Engineer: The binder covers a patch of an MBL fold metallo-hydrolase where tryptophans lie among acidic side chains and an arginine.

The target's sequence is: MKITYIHHSAFLVELKTVALLFDYTEGTLPKINDKMPLLVFASHRHGDHFSEKIFGLMKEHEKTRYILSDDISKGRLPAELSSEAVFMKPGEKTGFCIFKEGLSGPVSGDKKGEVKIFTLRSTDEGVAFLVKAEERVIYHGGDLNNWRWEGEPDDWNDRMAQQYSVEVDKLDGMDIDAAFLPLDPRQEKAFCLGFDEFMRKTRVNHVFPMHFWGDFSVIGRLKDLEISAPYRERIVNIREDGECFEIGQEINSYGK

The starting minibinder, 63 residues long, is: MDVYEITAEFARKKFKGKVSKKALREATKELLKENPKPVNMLERSGRHLLKYILKKEGYELID

The predicted pose of the binder on its target:
């Protein structure tokens, strides 16, 4: 599979039969094979994860469906796209069948879906996405993270950490082919807590840091910490917006 | 409720010296992208974003 880091928390994942676009707001979108269905995800309504420009993508790529957190107002969806979007609450699941001319669905009960989509409750707003397709498991955390802030009330930070642990525990022991996790330098000493807990509770083959405000150096900082030793070789070193990675036996990085 | 005045007041309380009007305007624009409602702009995420932006511009926090 091919993974492109677009900007901030936006990723494009190209599988053999379907493409997944997460939290696209700005940056250069790679050309997507016109024959491939595209699922466009938005994890929550905040401007660093959702832009109404994603609705213009269907004009250029007709095989598009939208998977939106239910915290996004339905009034922001163009009326002509009402049949092309699914709004998901936390803790929900849906699925799609893939065929030559696009996607069929959503389908309830989704053992029949070739693309299965599950949501977790974010500790900020909206959802995290877990996607199963082509025998692969893809996770996009959105803003689901342990948002500990130095200088904030201890009881608030403790509740944040507990809420995060409850959600991550739902994934305990899961094998994940690619995970997109917040790693935010604004959190200072606490920047790695959510990332570390996730990596210790799950079996992620390739982890892509995100939500670092253009500070790519945060990735190397995590790799240099003793805490990361069990998983540091599985952290993808993203160097710039638009960087592309081929996921197979070894990670291959393509420049823009 | 003037969003520029909100960021200016925060900077006066938290940063040494005087933060320029240009820096405050640019930071306010970034904050509004994330939290478009002024009442939410300097909630936890927003105030840590403002601190981060101004520190990157070279301004020093008051301990």
């Amino acid at each position: 599979m091919k993974i492109t880091y677009i900007h901030h928390s936006a990723f494009l994942v190209e599988l053999k039969t379907v493409a997944l676009l997460f939290d696209y707001t700005e940056g250069t979108l790679p050309k997507i094979n016109d024959k491939m269905p595209l699922l466009v995800f938005a994890s929550h309504r905040h401007g660093d994860h959702f832009s109404e420009k994603i609705f213009g993508l269907m004009k250029e790529h007709e095989k598009t469906r939208y998977i939106l957190s239910d915290d996004i107002s339905k009034g922001r969806l163009p009326a002509e796209l009402s049949s092309e979007a699914v709004f998901m609450k936390p803790g929900e699941k849906t699925g799609f069948c893939i065929f030559k001319e696009g996607l069929s669905g959503p389908v309830s009960g989704d053992k029949k879906g070739e693309v299965k989509i599950f949501t977790l409750r974010s500790t900020d707003e909206g959802v995290a996405f877990l996607v199963k397709a082509e025998e692969r498991v893809i996770y996009h955390g959105g803003d689901l993270n342990n948002w500990r802030w130095e200088g904030e009330p201890d009881d608030w930070n403790d509740r944040m950490a507990q809420q995060y642990s409850v959600e991550v525990d739902k994934l305990d022991g899961m094998d994940i082919d690619a995970a997109f996790l917040p790693l935010d330098p604004r959190q200072e000493k606490a920047f790695c807590l959510g990332f570390d807990e996730f990596m210790r509770k799950t079996r992620v083959n390739h982890v892509f840091p995100m939500h670092f405000w253009g500070d790519f150096s945060v990735i190397g900082r995590l790799k240099d910490l003793e805490i990361s030793a069990p998983y540091r070789e599985r952290i993808v070193n993203i160097r710039e917006d638009g960087e592309c990675f081929e996921i197979g036996q070894e990670i291959n990085s393509y420049g823009k | 409720m003037d969003v520029y005045e909100i960021t200016a007041e925060f900077a006066r309380k938290k940063f040494k010296g005087k933060v320029s009007k240009k820096a405050l305007r640019e930071a306010t624009k970034e904050l509004l992208k994330e939290n478009p409602k002024p009442v939410n702009m300097l909630e936890r995420s927003g105030r840590h974003l403002l601190k981060y932006i101004l520190k990157k511009e070279g301004y020093e926090l008051i301990d």

How do they meet?

Analyst: Mainly through the binder's third helix. Every structure and effect on binding here is a model's prediction, presumably a reasonable guess, rather than a measurement. Each design makes replacements in the best binder so far, the reference.

Engineer: What about leucine in place of Lys33, valine in place of Arg44 and glutamate in place of Leu49?

Analyst: Lys33 grazes target Gly47. Arg44 rests against target Trp149 and Trp156 and forms a salt bridge with Glu152, while Leu49 leans on target Arg186 and Trp213. The combination is predicted to be very harmful. No reliable pose emerges, perhaps because a salt bridge disappears and a charge enters a greasy contact.

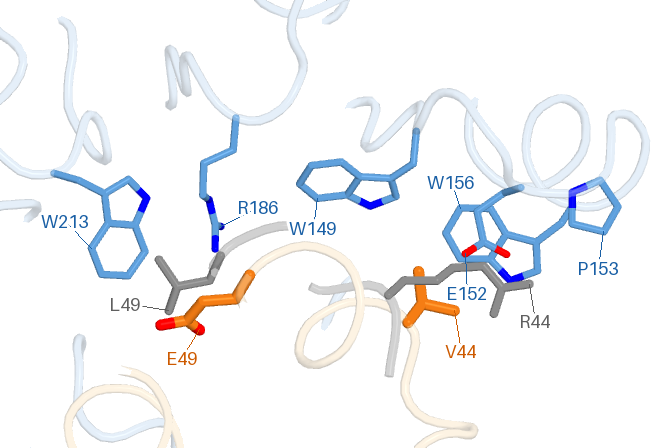
Valine in place of Arg44 and glutamate in place of Leu49, with target Glu152 and Trp213; old side chains are gray, new ones orange and target residues blue. Here and below, any dashes link polar atoms that lie close in one sampled model; the text goes by what most predictions agree on, which may be fewer bonds.

Engineer: And arginine in place of Glu34, isoleucine in place of His48 and asparagine in place of Leu49?

Analyst: Glu34 sits near target Asp48, a like charge. His48, next to Leu49, lies against target Trp149 and hydrogen-bonds to Glu152. By the model, this design is much less likely to bind. Its placement is uncertain, but disturbing the third helix's contacts may outweigh any relief of repulsion.

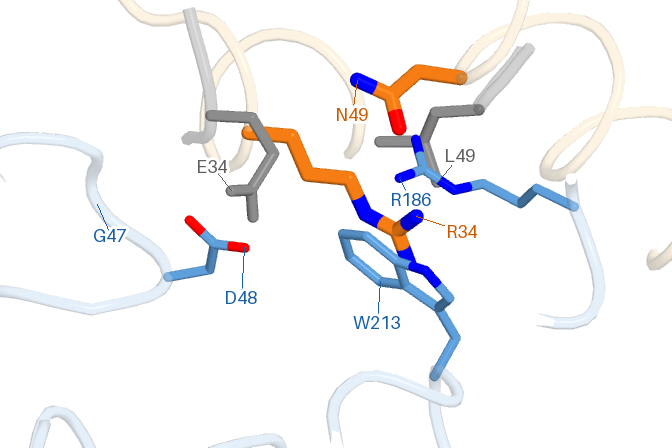
Arginine in place of Glu34 and asparagine in place of Leu49, with target Asp48, Arg186 and Trp213.

Engineer: Suppose we put arginine in place of Lys33 and tyrosine in place of Arg47.

Analyst: Lys33 is peripheral, while Arg47 makes another salt bridge to target Glu152. The pair is predicted to be harmful. There is no dependable pose, though losing a positive charge beside that glutamate is a plausible cause.

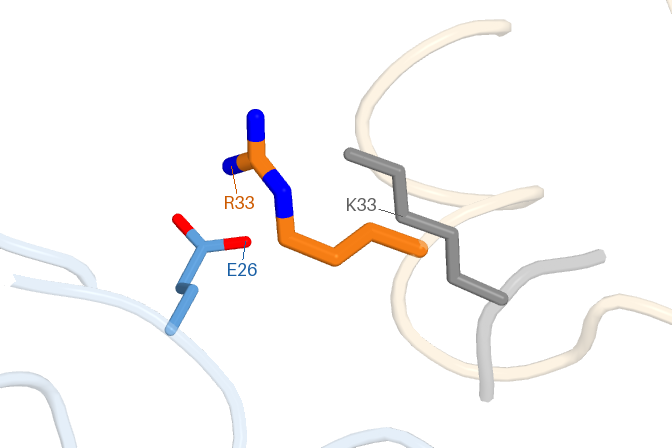
Arginine in place of Lys33, with target Glu26.

Engineer: How about histidine in place of Glu34 and tryptophan in place of Ser45?

Analyst: Glu34 is still near target Asp48, and Ser45 hydrogen-bonds to target Arg186. Binding becomes less likely, by the model. The new contacts are unresolved; tryptophan may be too bulky for the serine's spot.

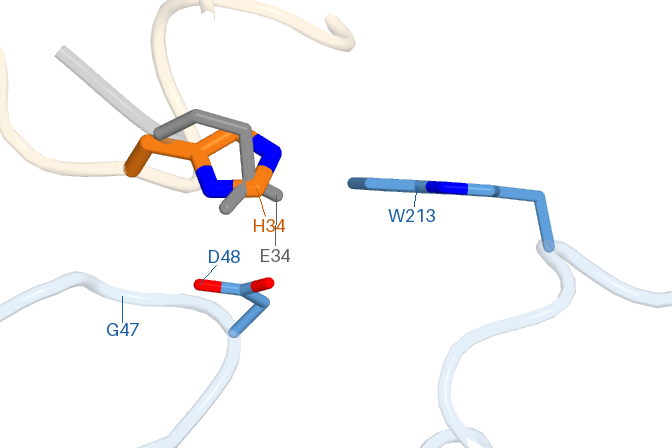
Histidine in place of Glu34, with target Gly47, Asp48 and Trp213.

Engineer: What happens with alanine in place of Pro36, lysine in place of Pro38 and lysine in place of His48?

Analyst: Neither loop proline has a lasting contact, whereas His48 meets target Trp149 and Glu152. These replacements are predicted to be very harmful, so the starting design remains the reference. With no settled pose, a floppier loop and the missing histidine ring are both suspects.

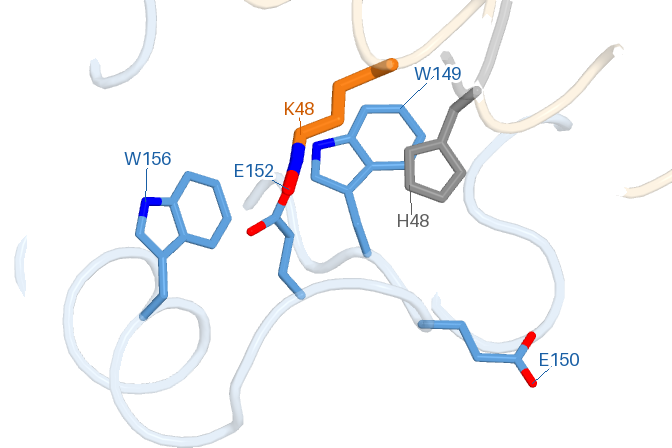
Lysine in place of His48, with target Trp149 and Glu152.

Engineer: And tyrosine in place of Arg44, alone?

Analyst: That removes the arginine touching target Trp149, Glu152 and Trp156. It is predicted to be very helpful, and this design becomes the reference. The tyrosine stays against target Trp156 and hydrogen-bonds to Asp124. The binder also shifts: its Asp2 reaches target His7 and Glu26, its Val3 meets target Gly47, and its Glu34 no longer crowds target Asp48. The benefit may owe much to this repositioning.

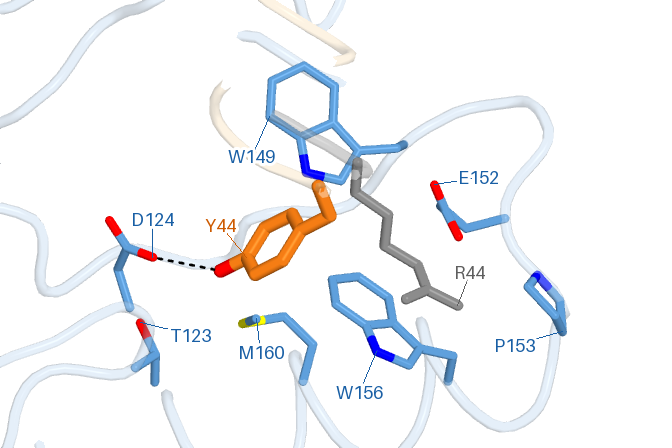
Tyrosine in place of Arg44, with target Asp124, Glu152 and Trp156.

Engineer: What about glutamate in place of Lys18, arginine in place of Tyr44 and alanine in place of Gly46?

Analyst: Only Tyr44 steadily touches the target, at Asp124 and Trp156; Lys18 is on a strand and Gly46 in the third helix. The result is more likely to bind, by the model, and all three replacements carry forward. Arg44 regains its salt bridge to target Glu152, and binder Leu42 settles against target His46. Only Glu18 and Ala46 now differ from the start, so one or both seem to matter without steady contact. Alanine may stabilize the helix.

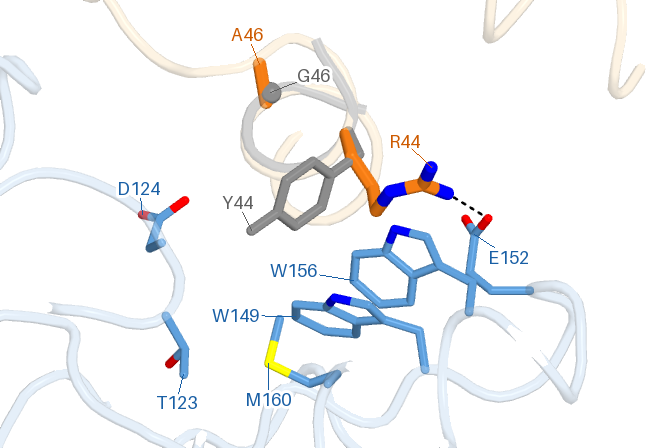
Arginine in place of Tyr44 and alanine in place of Gly46, with target Asp124, Glu152 and Trp156.

Engineer: Take leucine in place of Asn40, leucine in place of Met41 and methionine in place of Leu50.

Analyst: In the loop, Asn40 hydrogen-bonds to target Arg45 and Met41 touches target His46. Leu50, in the helix, has no regular target partner. Together the changes are predicted to be very harmful. No clear pose results; lost loop contacts or altered packing within the binder could be responsible.

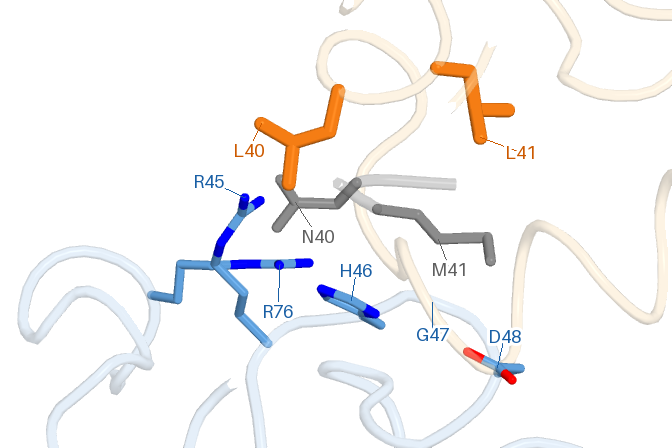
Leucine in place of both Asn40 and Met41, with target Arg45 and His46.

Engineer: And proline in place of Arg47?

Analyst: That arginine pairs with target Glu152. By the model, the design is far less likely to bind. It has no trustworthy pose, probably because proline both removes the charge and disrupts the helix's backbone hydrogen bonding.

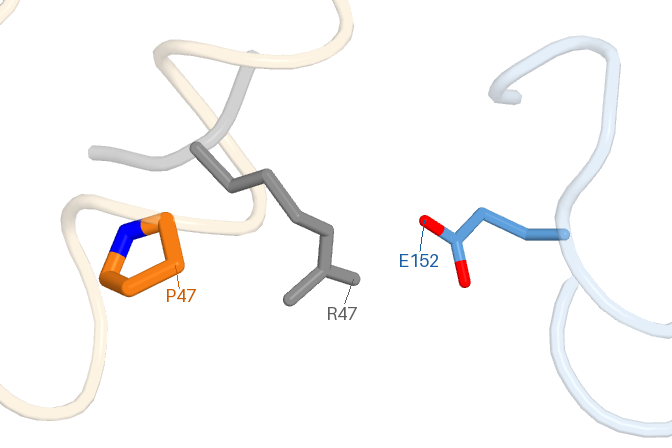
Proline in place of Arg47, with target Glu152.

Engineer: What of tyrosine in place of Asn40 and lysine in place of Leu42?

Analyst: Asn40 holds target Arg45, and Leu42 nestles against target His46, Asp124 and Glu125. The pair is predicted to be harmless but no improvement, so the reference stays. Tyr40 hydrogen-bonds to target Arg45 and Gly47, and Lys42 forms salt bridges with both acids. Contacts with target Arg76 and His46 are lost, which may cancel those gains.

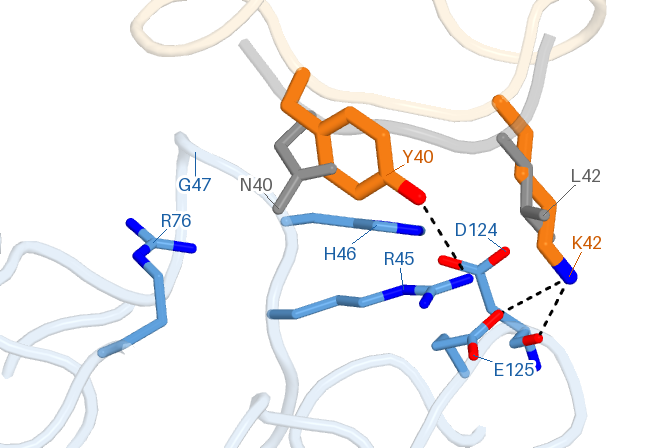
Tyrosine in place of Asn40 and lysine in place of Leu42, with target Arg45, Asp124 and Glu125.

Engineer: How does phenylalanine in place of His48 fare?

Analyst: The histidine touches target Trp149 and hydrogen-bonds to Glu152. This replacement alone is predicted to be very harmful. The pose is uncertain, but phenylalanine's ring cannot make that hydrogen bond, suggesting that aromatic character is not enough.

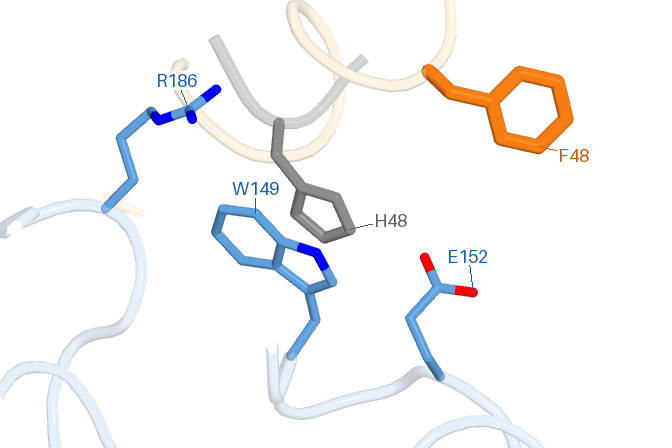
Phenylalanine in place of His48, with target Trp149, Glu152 and Arg186.

Engineer: Consider phenylalanine in place of Lys37 and tryptophan in place of Arg44.

Analyst: Lys37, in the loop, pairs with target Glu52 and lies along Arg76; Arg44 meets target Glu152 and Trp156. The model makes this design much less likely to bind. It finds no convincing arrangement, plausibly because neither ring can supply a salt bridge.

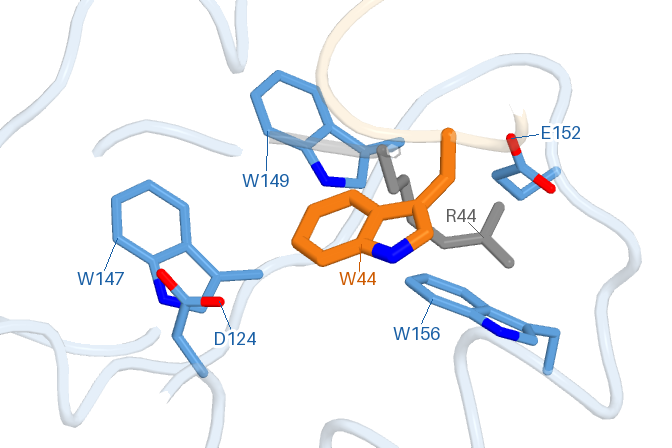
Tryptophan in place of Arg44, with target Trp149, Glu152 and Trp156.

Engineer: What about tyrosine in place of Arg44 in the current reference?

Analyst: The arginine again starts against target Glu152 and Trp156. Here the replacement is predicted to be very harmful, leaving no reliable pose. Only Glu18 and Ala46 distinguish this from the earlier Tyr44 design, so tyrosine's value apparently depends on the rest of the binder. The contacts don't explain the reversal.

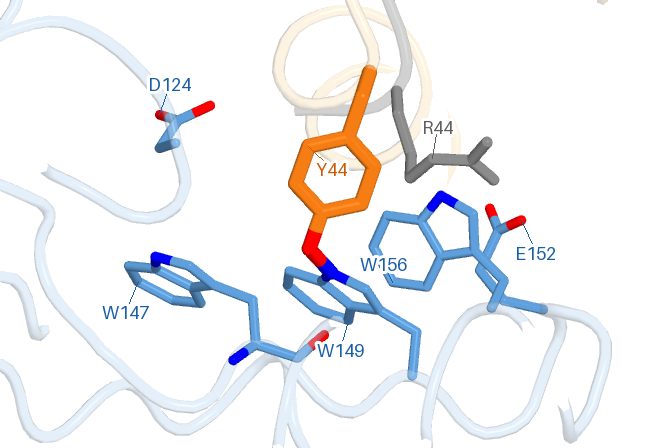
Tyrosine in place of Arg44, with target Asp124, Trp149 and Glu152.

Engineer: And glutamate in place of Pro38 with glycine in place of Asn40?

Analyst: Pro38 just brushes target Gly47, while Asn40 engages target Arg45 through both side chain and backbone. The pair is predicted to be helpful and joins the reference. Glu38 remains at the margin, Gly40 keeps the backbone hydrogen bond, and binder Val3 and Met41 now reach target Trp213. A more pliable loop may seat better, though neither replacement can be credited separately.

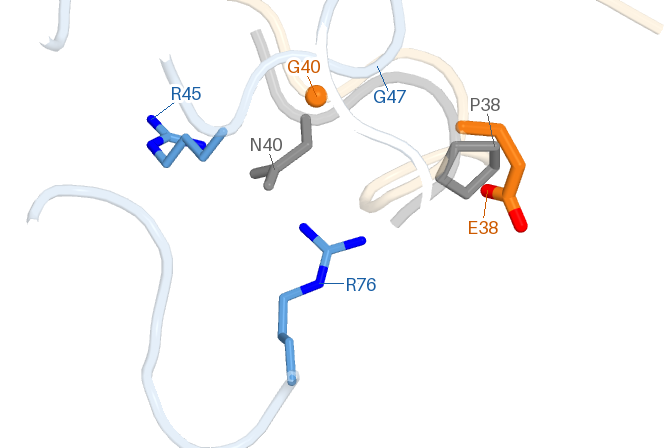
Glutamate in place of Pro38 and glycine in place of Asn40, with target Arg45, Gly47 and Arg76.

Engineer: What does alanine in place of Leu49 do?

Analyst: The leucine spans target Arg186 and Trp213. With alanine, the design is less likely to bind, by the model, and the reference is kept. Ala49 touches only the tryptophan, so it is probably too short to fill the space.

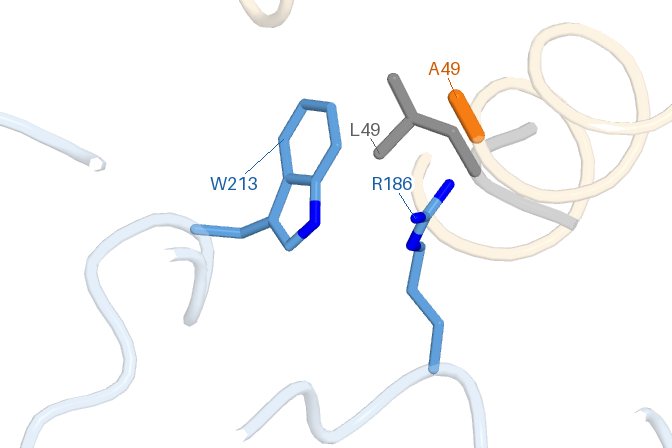
Alanine in place of Leu49, with target Arg186 and Trp213.

Engineer: Which design comes out best overall?

Analyst: The one with glutamate in place of Lys18 and Pro38, glycine in place of Asn40 and alanine in place of Gly46. By the model, it is far more likely to bind than the start, and its interface is confidently predicted.

Its sequence is: MDVYEITAEFARKKFKGEVSKKALREATKELLKENPKEVGMLERSARHLLKYILKKEGYELID

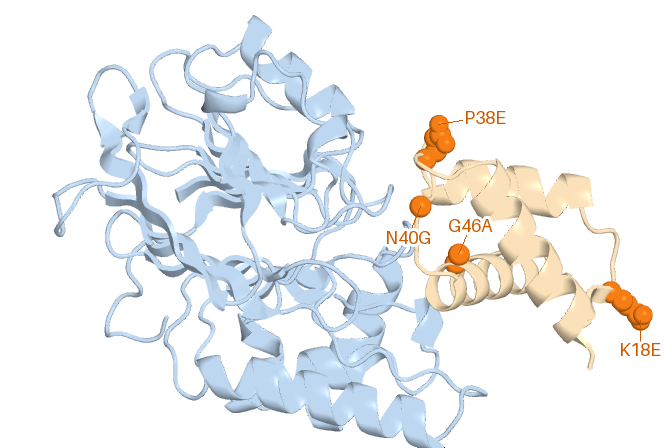
The whole final complex, with the target pale blue, the binder pale orange and side chains that differ from the start as orange spheres.

Engineer: So what does this target want from a binder?

Analyst: The predictions favor a third helix presenting Arg44 and Arg47 to target Glu152, a hydrogen-bonding His48 beside target Trp149, and a sizable hydrophobic Leu49 against target Arg186 and Trp213. The binder's small, polar Ser45 and aromatic Tyr52 also engage target Arg186, and its Lys55 pairs with target Glu188, though Tyr52 and Lys55 are never varied.

Around that helix, they favor Lys37 near target Glu52, loop backbone hydrogen bonds to target Arg45 and Gly47, and binder Val3, Tyr4 and Met41 covering target Trp213. They disfavor proline at binder position 47, phenylalanine at 48 and alanine at 49. Tyrosine at 44 is favored in only one background, so a replacement needs rechecking whenever the binder changes, even at positions that don't touch the target.